The target was a YHS domain-containing protein from Stappiaceae.

Target sequence: MNIGRKFAVAAAFAIALMGQASADEVLYGKTLVNTLYSDEGVAIRGYDPVAYFTEGKPVKGSKEHHFDYKGATWVFASAHNRDLFAAHPEKYEPAYGGYCAFGAGNGYLVKTEPEAFTIVDGKLYLNYNVDVSKKFNADLHGRIALAEKNWPELKAKVSH

Starting minibinder sequence: QRERERQRIERILEKLERMERVVERFMELFKRGGYEGADAIEQELIAIILALQALRFMLEELLKQQ

All structures and binding effects described here were computed, and none was measured.

The first mutant changed Glu42 to Asp and Gln43 to Met in the binder's second helix, and was expected to leave binding about the same. The starting design had no reliable placement on the target. Here Asp42 formed a salt bridge with target Lys135, and Met43 lay against that lysine and target Phe102. These plausible contacts brought no predicted gain, so the starting design remained the parent sequence.

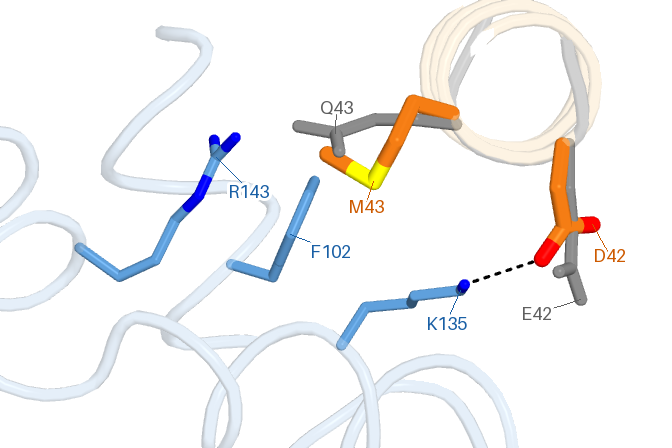
Glu42 to Asp and Gln43 to Met near target Phe102, Lys135 and Arg143, with old side chains gray, new ones orange and target residues blue. In every panel, a dashed line is a polar contact in that particular model; the description keeps to bonds found in a majority of the models.

Glu24 to Phe in the first helix, with Glu42 to Tyr and Phe57 to Lys in the second, was predicted to hurt binding. Two acids became aromatic and an aromatic became charged, but neither mutant nor parent docked convincingly, so contacts could not explain the difference.

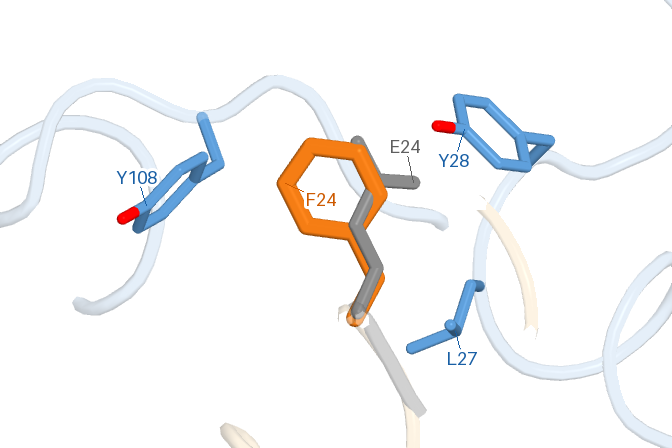
Glu24 to Phe with target Leu27, Tyr28 and Tyr108, the old binder overlaid on the new pose.

Changing Leu16 to Asp, Gln43 to Lys and Glu44 to Gln was predicted to destabilize the complex. Again there was no trustworthy interface to inspect. Aspartate is a poor helix former and may have unsettled the first helix at position 16, though the two second-helix changes could also have contributed.

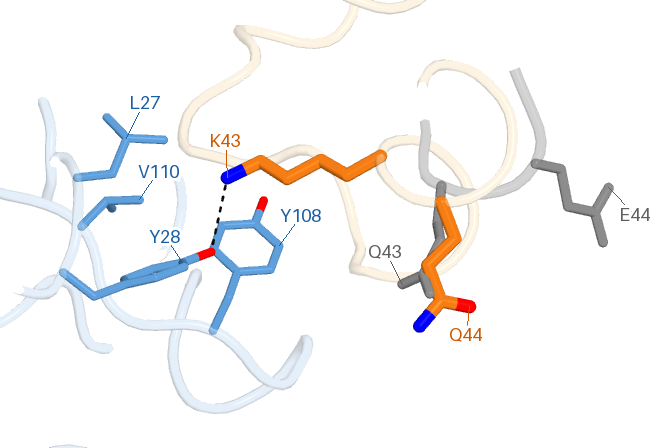
Glu44 to Gln and Gln43 to Lys with target Leu27, Tyr28, Tyr108 and Val110, the old binder overlaid on the new pose.

Glu24 to Asn, Gln53 to Glu and Gln65 to Arg together were expected to help, and this mutant became the parent sequence. The binder now had a defined position. Glu53, in the second helix, made a salt bridge with target Lys111 and hydrogen-bonded to target Tyr128 while resting against it. Arg65, near the C-terminus, leaned on target Leu32, and Asn24 made no lasting contact. An acid suits a site offering a lysine and a tyrosine hydroxyl, which made Glu53 the likeliest contributor, although it was not tested alone.

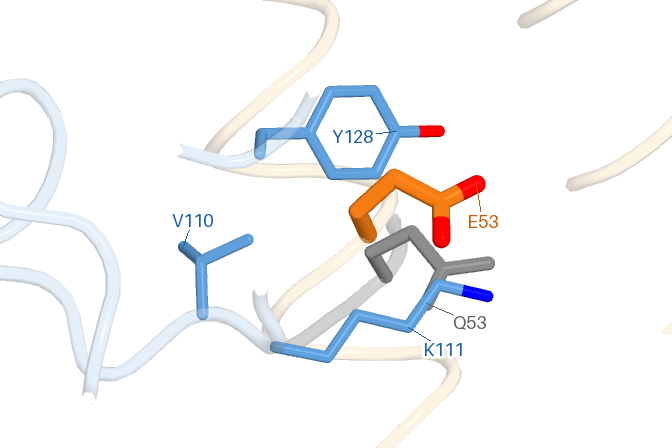
Gln53 to Glu beside target Val110, Lys111 and Tyr128.

A mutant carrying Leu29 to Glu, Ala51 to Pro and Ala54 to Gly was predicted to destabilize the complex severely. In the parent, both second-helix alanines sat against target Tyr108, while Leu29 in the first helix did not engage the target. The mutant lost its defined placement. Proline removes a backbone hydrogen bond and tends to kink a helix, so Pro51 was a natural suspect.

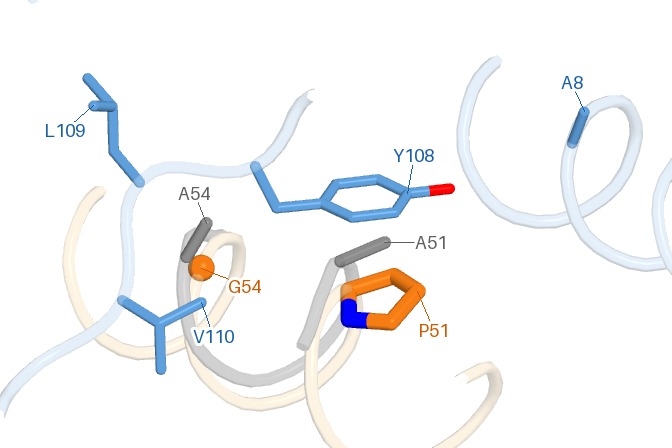
Ala54 to Gly and Ala51 to Pro near target Ala8, Tyr108, Leu109 and Val110.

Asp39 to Trp with Ala47 to His, both in the second helix, was expected to hurt badly. Binder Asp39 had paired with target Lys135, and Ala47 had just grazed target Asn106 and Tyr108. Tryptophan cannot replace that salt bridge, and a histidine ring may have fitted poorly at 47. Either could explain why the docking became uncertain.

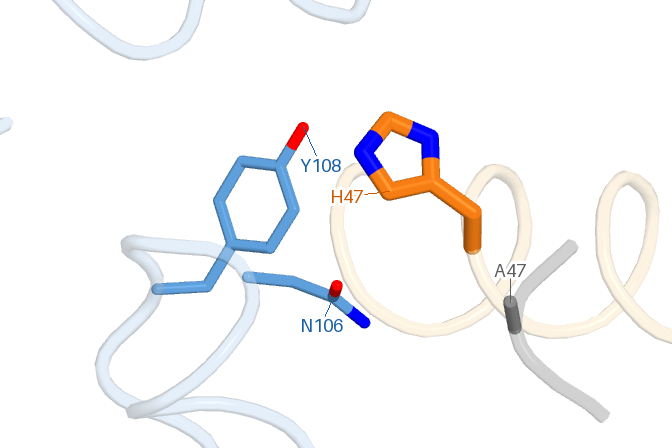
Ala47 to His beside target Asn106 and Tyr108.

With Leu50 to Ser and Lys64 to Arg, predicted binding fell sharply. Leu50, midway along the second helix, had nestled among target Phe102, Val110, Tyr128 and Val132, and Lys64 had formed a salt bridge with the target's Asp39. No clear binding mode survived. Since arginine preserves the charge, the more probable cause was a small, polar serine leaving that hydrophobic patch uncovered.

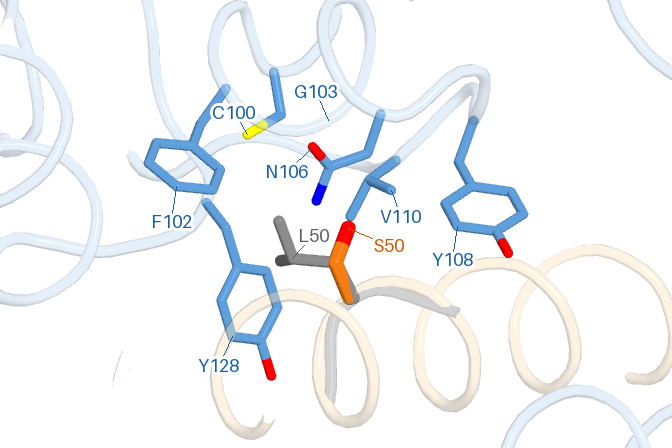
Leu50 to Ser among target Phe102, Val110, Tyr128 and neighbors, the mutant overlaid on the parent's pose.

The combination of Glu5 to Val, Leu29 to Glu and Leu50 to Ile was expected to hurt, and it left the binder without a dependable position. Of the original residues, only Leu50 had steadily contacted the target, and isoleucine kept its size and hydrophobicity. Glu29 had now appeared in two unfavorable mutants and might have disturbed the binder's own fold, but the contacts did not identify a cause.

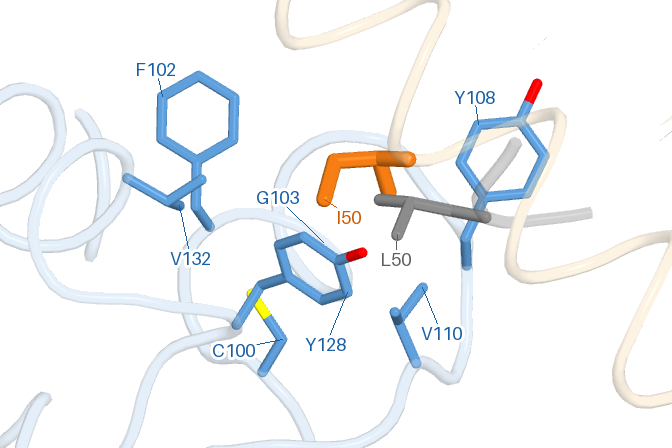
Leu50 to Ile among target Phe102, Tyr108, Val110, Tyr128, Val132 and neighbors.

Phe57 to Leu and Arg65 to Glu, toward the end of the second helix, were predicted to destabilize the complex. Phe57 had rested on target Val33 and Tyr99, and Arg65 on target Leu32. The mutant could not be placed with any certainty. Leucine offers less flat surface to a tyrosine than phenylalanine does, though the charge reversal at 65 may have mattered too.

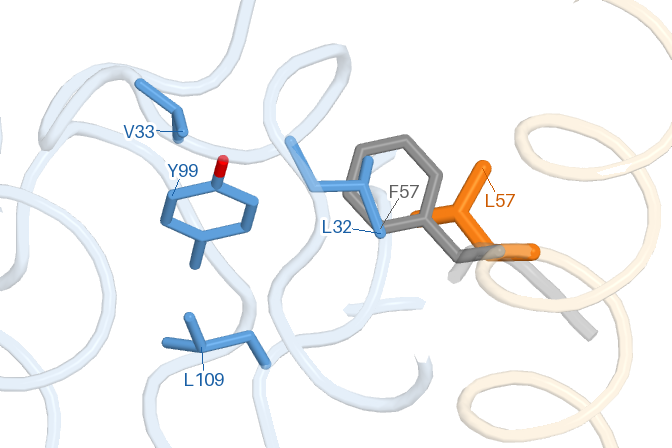
Phe57 to Leu near target Leu32, Val33, Tyr99 and Leu109.

Changing Lys31 to Met and Phe57 to His was expected to hurt greatly. Lys31, in the first helix, had made a salt bridge with target Asp131, which neutral methionine cannot do. Histidine kept a ring at 57, but a smaller, more polar one, presumably less suited to target Val33 and Tyr99. The modelled complex became unreliable.

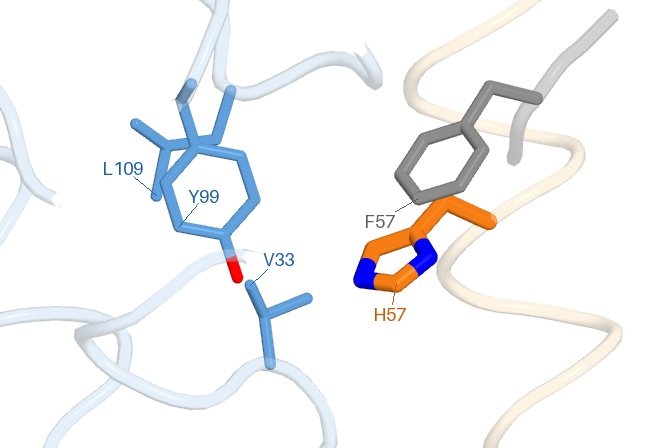
Phe57 to His near target Val33, Tyr99 and Leu109.

Ile49 to Val, Leu52 to Met and Met58 to Gly, all in the second helix, made no appreciable difference to predicted binding, and the parent sequence was kept. Val49 brushed target Tyr128 as isoleucine had. Met52 reached target Phe7, where leucine had made no regular contact, while Gly58 gave up most of methionine's contact with target Val26 and Val33. The gain and loss may have cancelled, or neither mattered much.

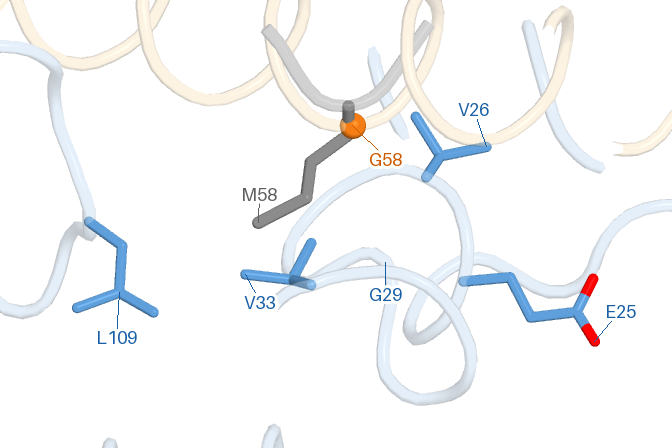
Met58 to Gly near target Val26, Val33, Leu109 and neighbors.

For Ala47 to Glu, Leu52 to Trp and Glu61 to Met, the prediction was a large destabilization. These second-helix positions had contributed little: Ala47 lightly touched target Asn106 and Tyr108, Glu61 skimmed target Leu32, and Leu52 had no consistent partner. The longer glutamate or bulky tryptophan may have crowded the interface, but with no credible docking this remained a guess.

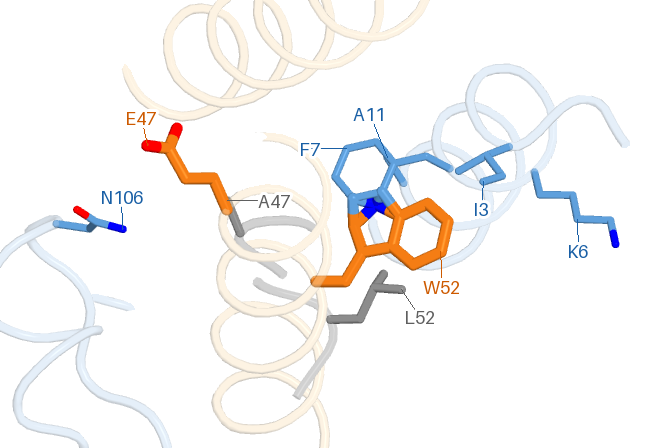
Leu52 to Trp and Ala47 to Glu near target Lys6, Phe7, Asn106 and neighbors.

Leu50 to Arg, Ala51 to Tyr and Leu55 to Ile were expected to hurt severely, and the binder's placement was lost. Arginine put a charge where leucine had met the hydrophobic patch around target Phe102. Tyrosine demanded far more room than alanine had occupied against target Tyr108. Both seemed more disruptive than the conservative change at 55, which had contacted target Leu27.

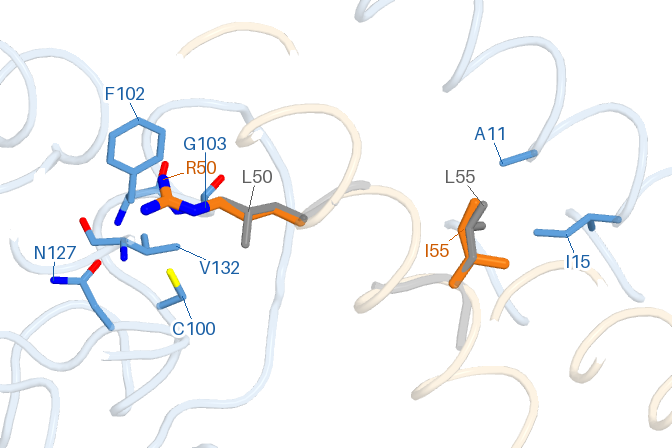
Leu50 to Arg and Leu55 to Ile with target Ala11, Ile15, Phe102, Val132 and neighbors, the mutant overlaid on the parent's pose.

A mutant with Glu42 to Asn, Glu44 to Phe and Arg65 to Gln was predicted to destabilize the complex. Along the second helix, Glu42 had been salt-bridged to target Lys135, Glu44 had grazed target Gly4, and Arg65 had lain on target Leu32. The mutant's position was ill defined. Losing the charge at 42 was one plausible reason, though all three changes removed charges.

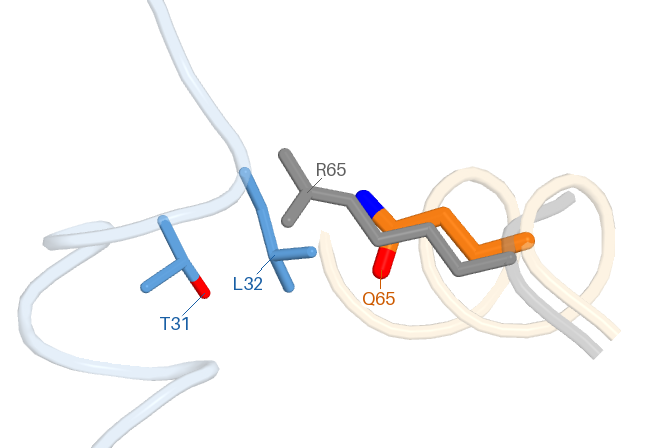
Arg65 to Gln beside target Thr31 and Leu32, the mutant overlaid on the parent's pose.

Ile12 to Leu with Ala47 to Asp was predicted to stabilize the complex and gave the new parent sequence. Where alanine had made only glancing contact, Asp47 hydrogen-bonded to target Asn106 and Tyr108, lay against that tyrosine, and formed a salt bridge with target Lys6. The binder shifted, bringing Leu50 onto Tyr108 too. In the first helix, Leu12 traded contact with target Met18 for a faint one with target Leu17. Asp47 therefore looked the likelier source of the gain. Its short reach may have suited these polar groups better than histidine or glutamate, although each came with different companions.

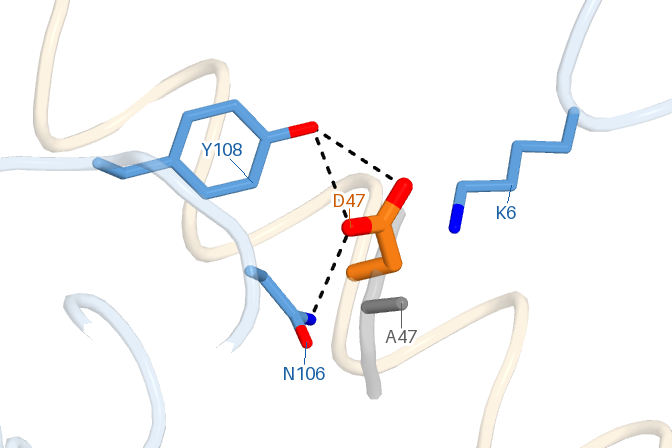
Ala47 to Asp with target Lys6, Asn106 and Tyr108.

Glu44 to Trp, Ile49 to Thr and Leu59 to Asp, all in the second helix, were expected to hurt a great deal. Glu44 had been at the fringe of target Lys6, Ile49 had pressed against target Tyr128, and Leu59 had not engaged the target. The docking no longer held. Threonine may have weakened the hydrophobic contact, while the added bulk at 44 or charge at 59 could have done separate damage.

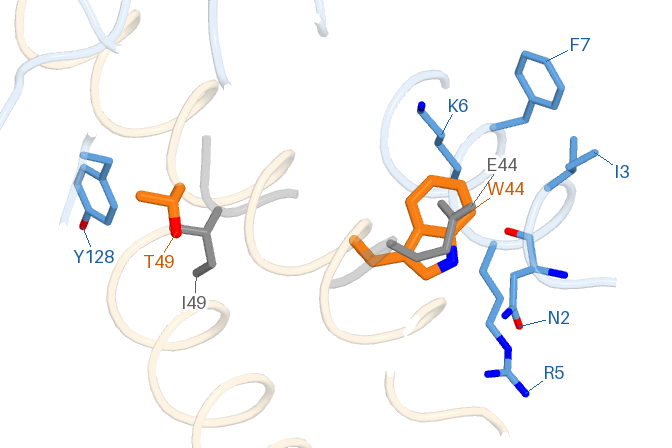
Glu44 to Trp and Ile49 to Thr near target Lys6, Phe7, Tyr128 and neighbors, the mutant overlaid on the parent's pose.

Leu50 to Ile and Ala54 to Gly were expected to help, and both entered the parent sequence. Ile50 kept target Phe102, Val110 and Tyr128 and exchanged Tyr108 for Val132. Gly54 only skimmed target Tyr108, Leu109 and Val110, whereas alanine had sat firmly on Tyr108. Removing the methyl may have let the helix reseat. As the binder moved, Asp39 and Glu42 lost their salt bridges to target Lys135, Gln43 gained a hydrogen bond to it involving the backbone, and Ile46 met target Asp131. Both changes had appeared in unfavorable mutants, so those outcomes probably reflected their companions or the earlier parent.

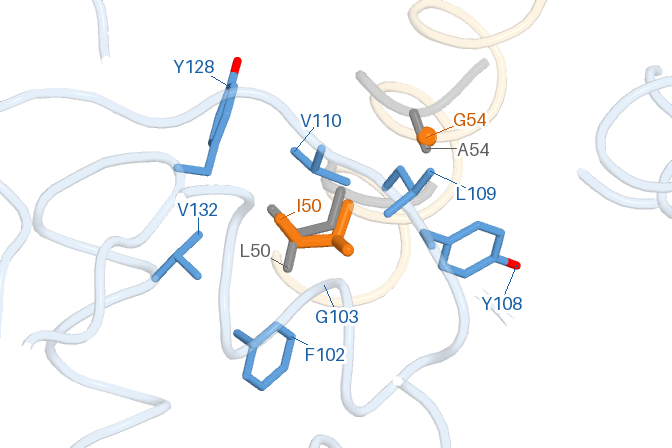
Leu50 to Ile and Ala54 to Gly among target Phe102, Tyr108, Val110, Tyr128, Val132 and neighbors.

Met27 to Phe, Glu36 to Pro and Glu60 to Leu were predicted to stabilize the complex and were carried forward. In the first helix, Phe27 lay against target Asp131, which methionine had scarcely reached. Positions 36 and 60 made no sustained target contact before or after, though proline might have stiffened the loop and leucine favored the second helix. A shift also brought binder Glu28 near target Asp131, an unfavorable pairing of like charges, so the contacts explained the gain only partly.

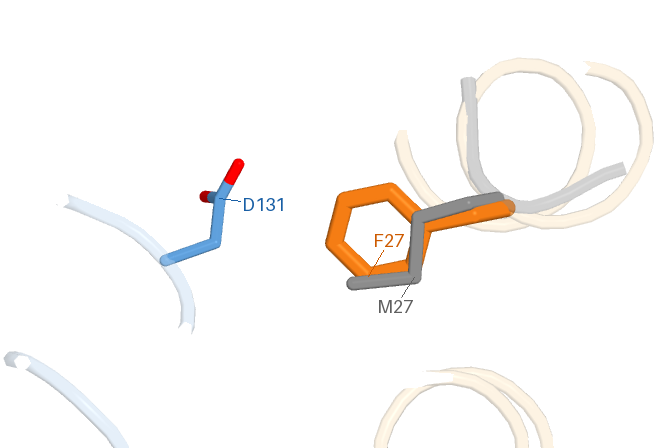
Met27 to Phe beside target Asp131, the old binder overlaid on the new pose.

That mutant was the best overall, with a confidently modelled interface and far better predicted binding than the starting design.

Final sequence: QRERERQRIERLLEKLERMERVVNRFFELFKRGGYPGADAIEQELIDIIIALEGLRFMLLELLKRQ

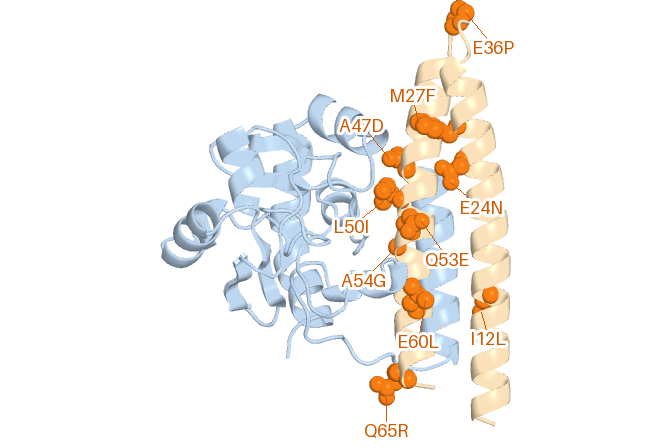
The final complex, with the target pale blue, the binder pale orange and side chains that differ from the start as orange spheres.

The predictions favored a binder that lays a largely hydrophobic helix face across the target. At its center, position 50 needed an aliphatic side chain such as isoleucine for target Phe102, Val110, Tyr128 and Val132, flanked by Ile46 and Ile49. Small residues suited 51 and 54 near target Tyr108. Phenylalanine was preferred at 57, finally against target Tyr99, Leu109 and Val158, while Ile48 and Met58 covered target Phe7 and Tyr108, respectively.

Around this core, the models favored matched polar groups: Glu53 and Glu20 hydrogen-bonded to target Tyr128, Lys31 paired with target Asp131 next to Phe27, and Gln43 and Asp47 engaged target Lys135. Both Asp47 and Glu53 ended without their original lysine partners, so individual salt bridges were less certain than the preference for acids there. The predictions argued against serine or arginine at 50, proline or a large ring at 51, leucine or histidine at 57, and loss of the charge at 31, with the caveat that each was tested only alongside other changes.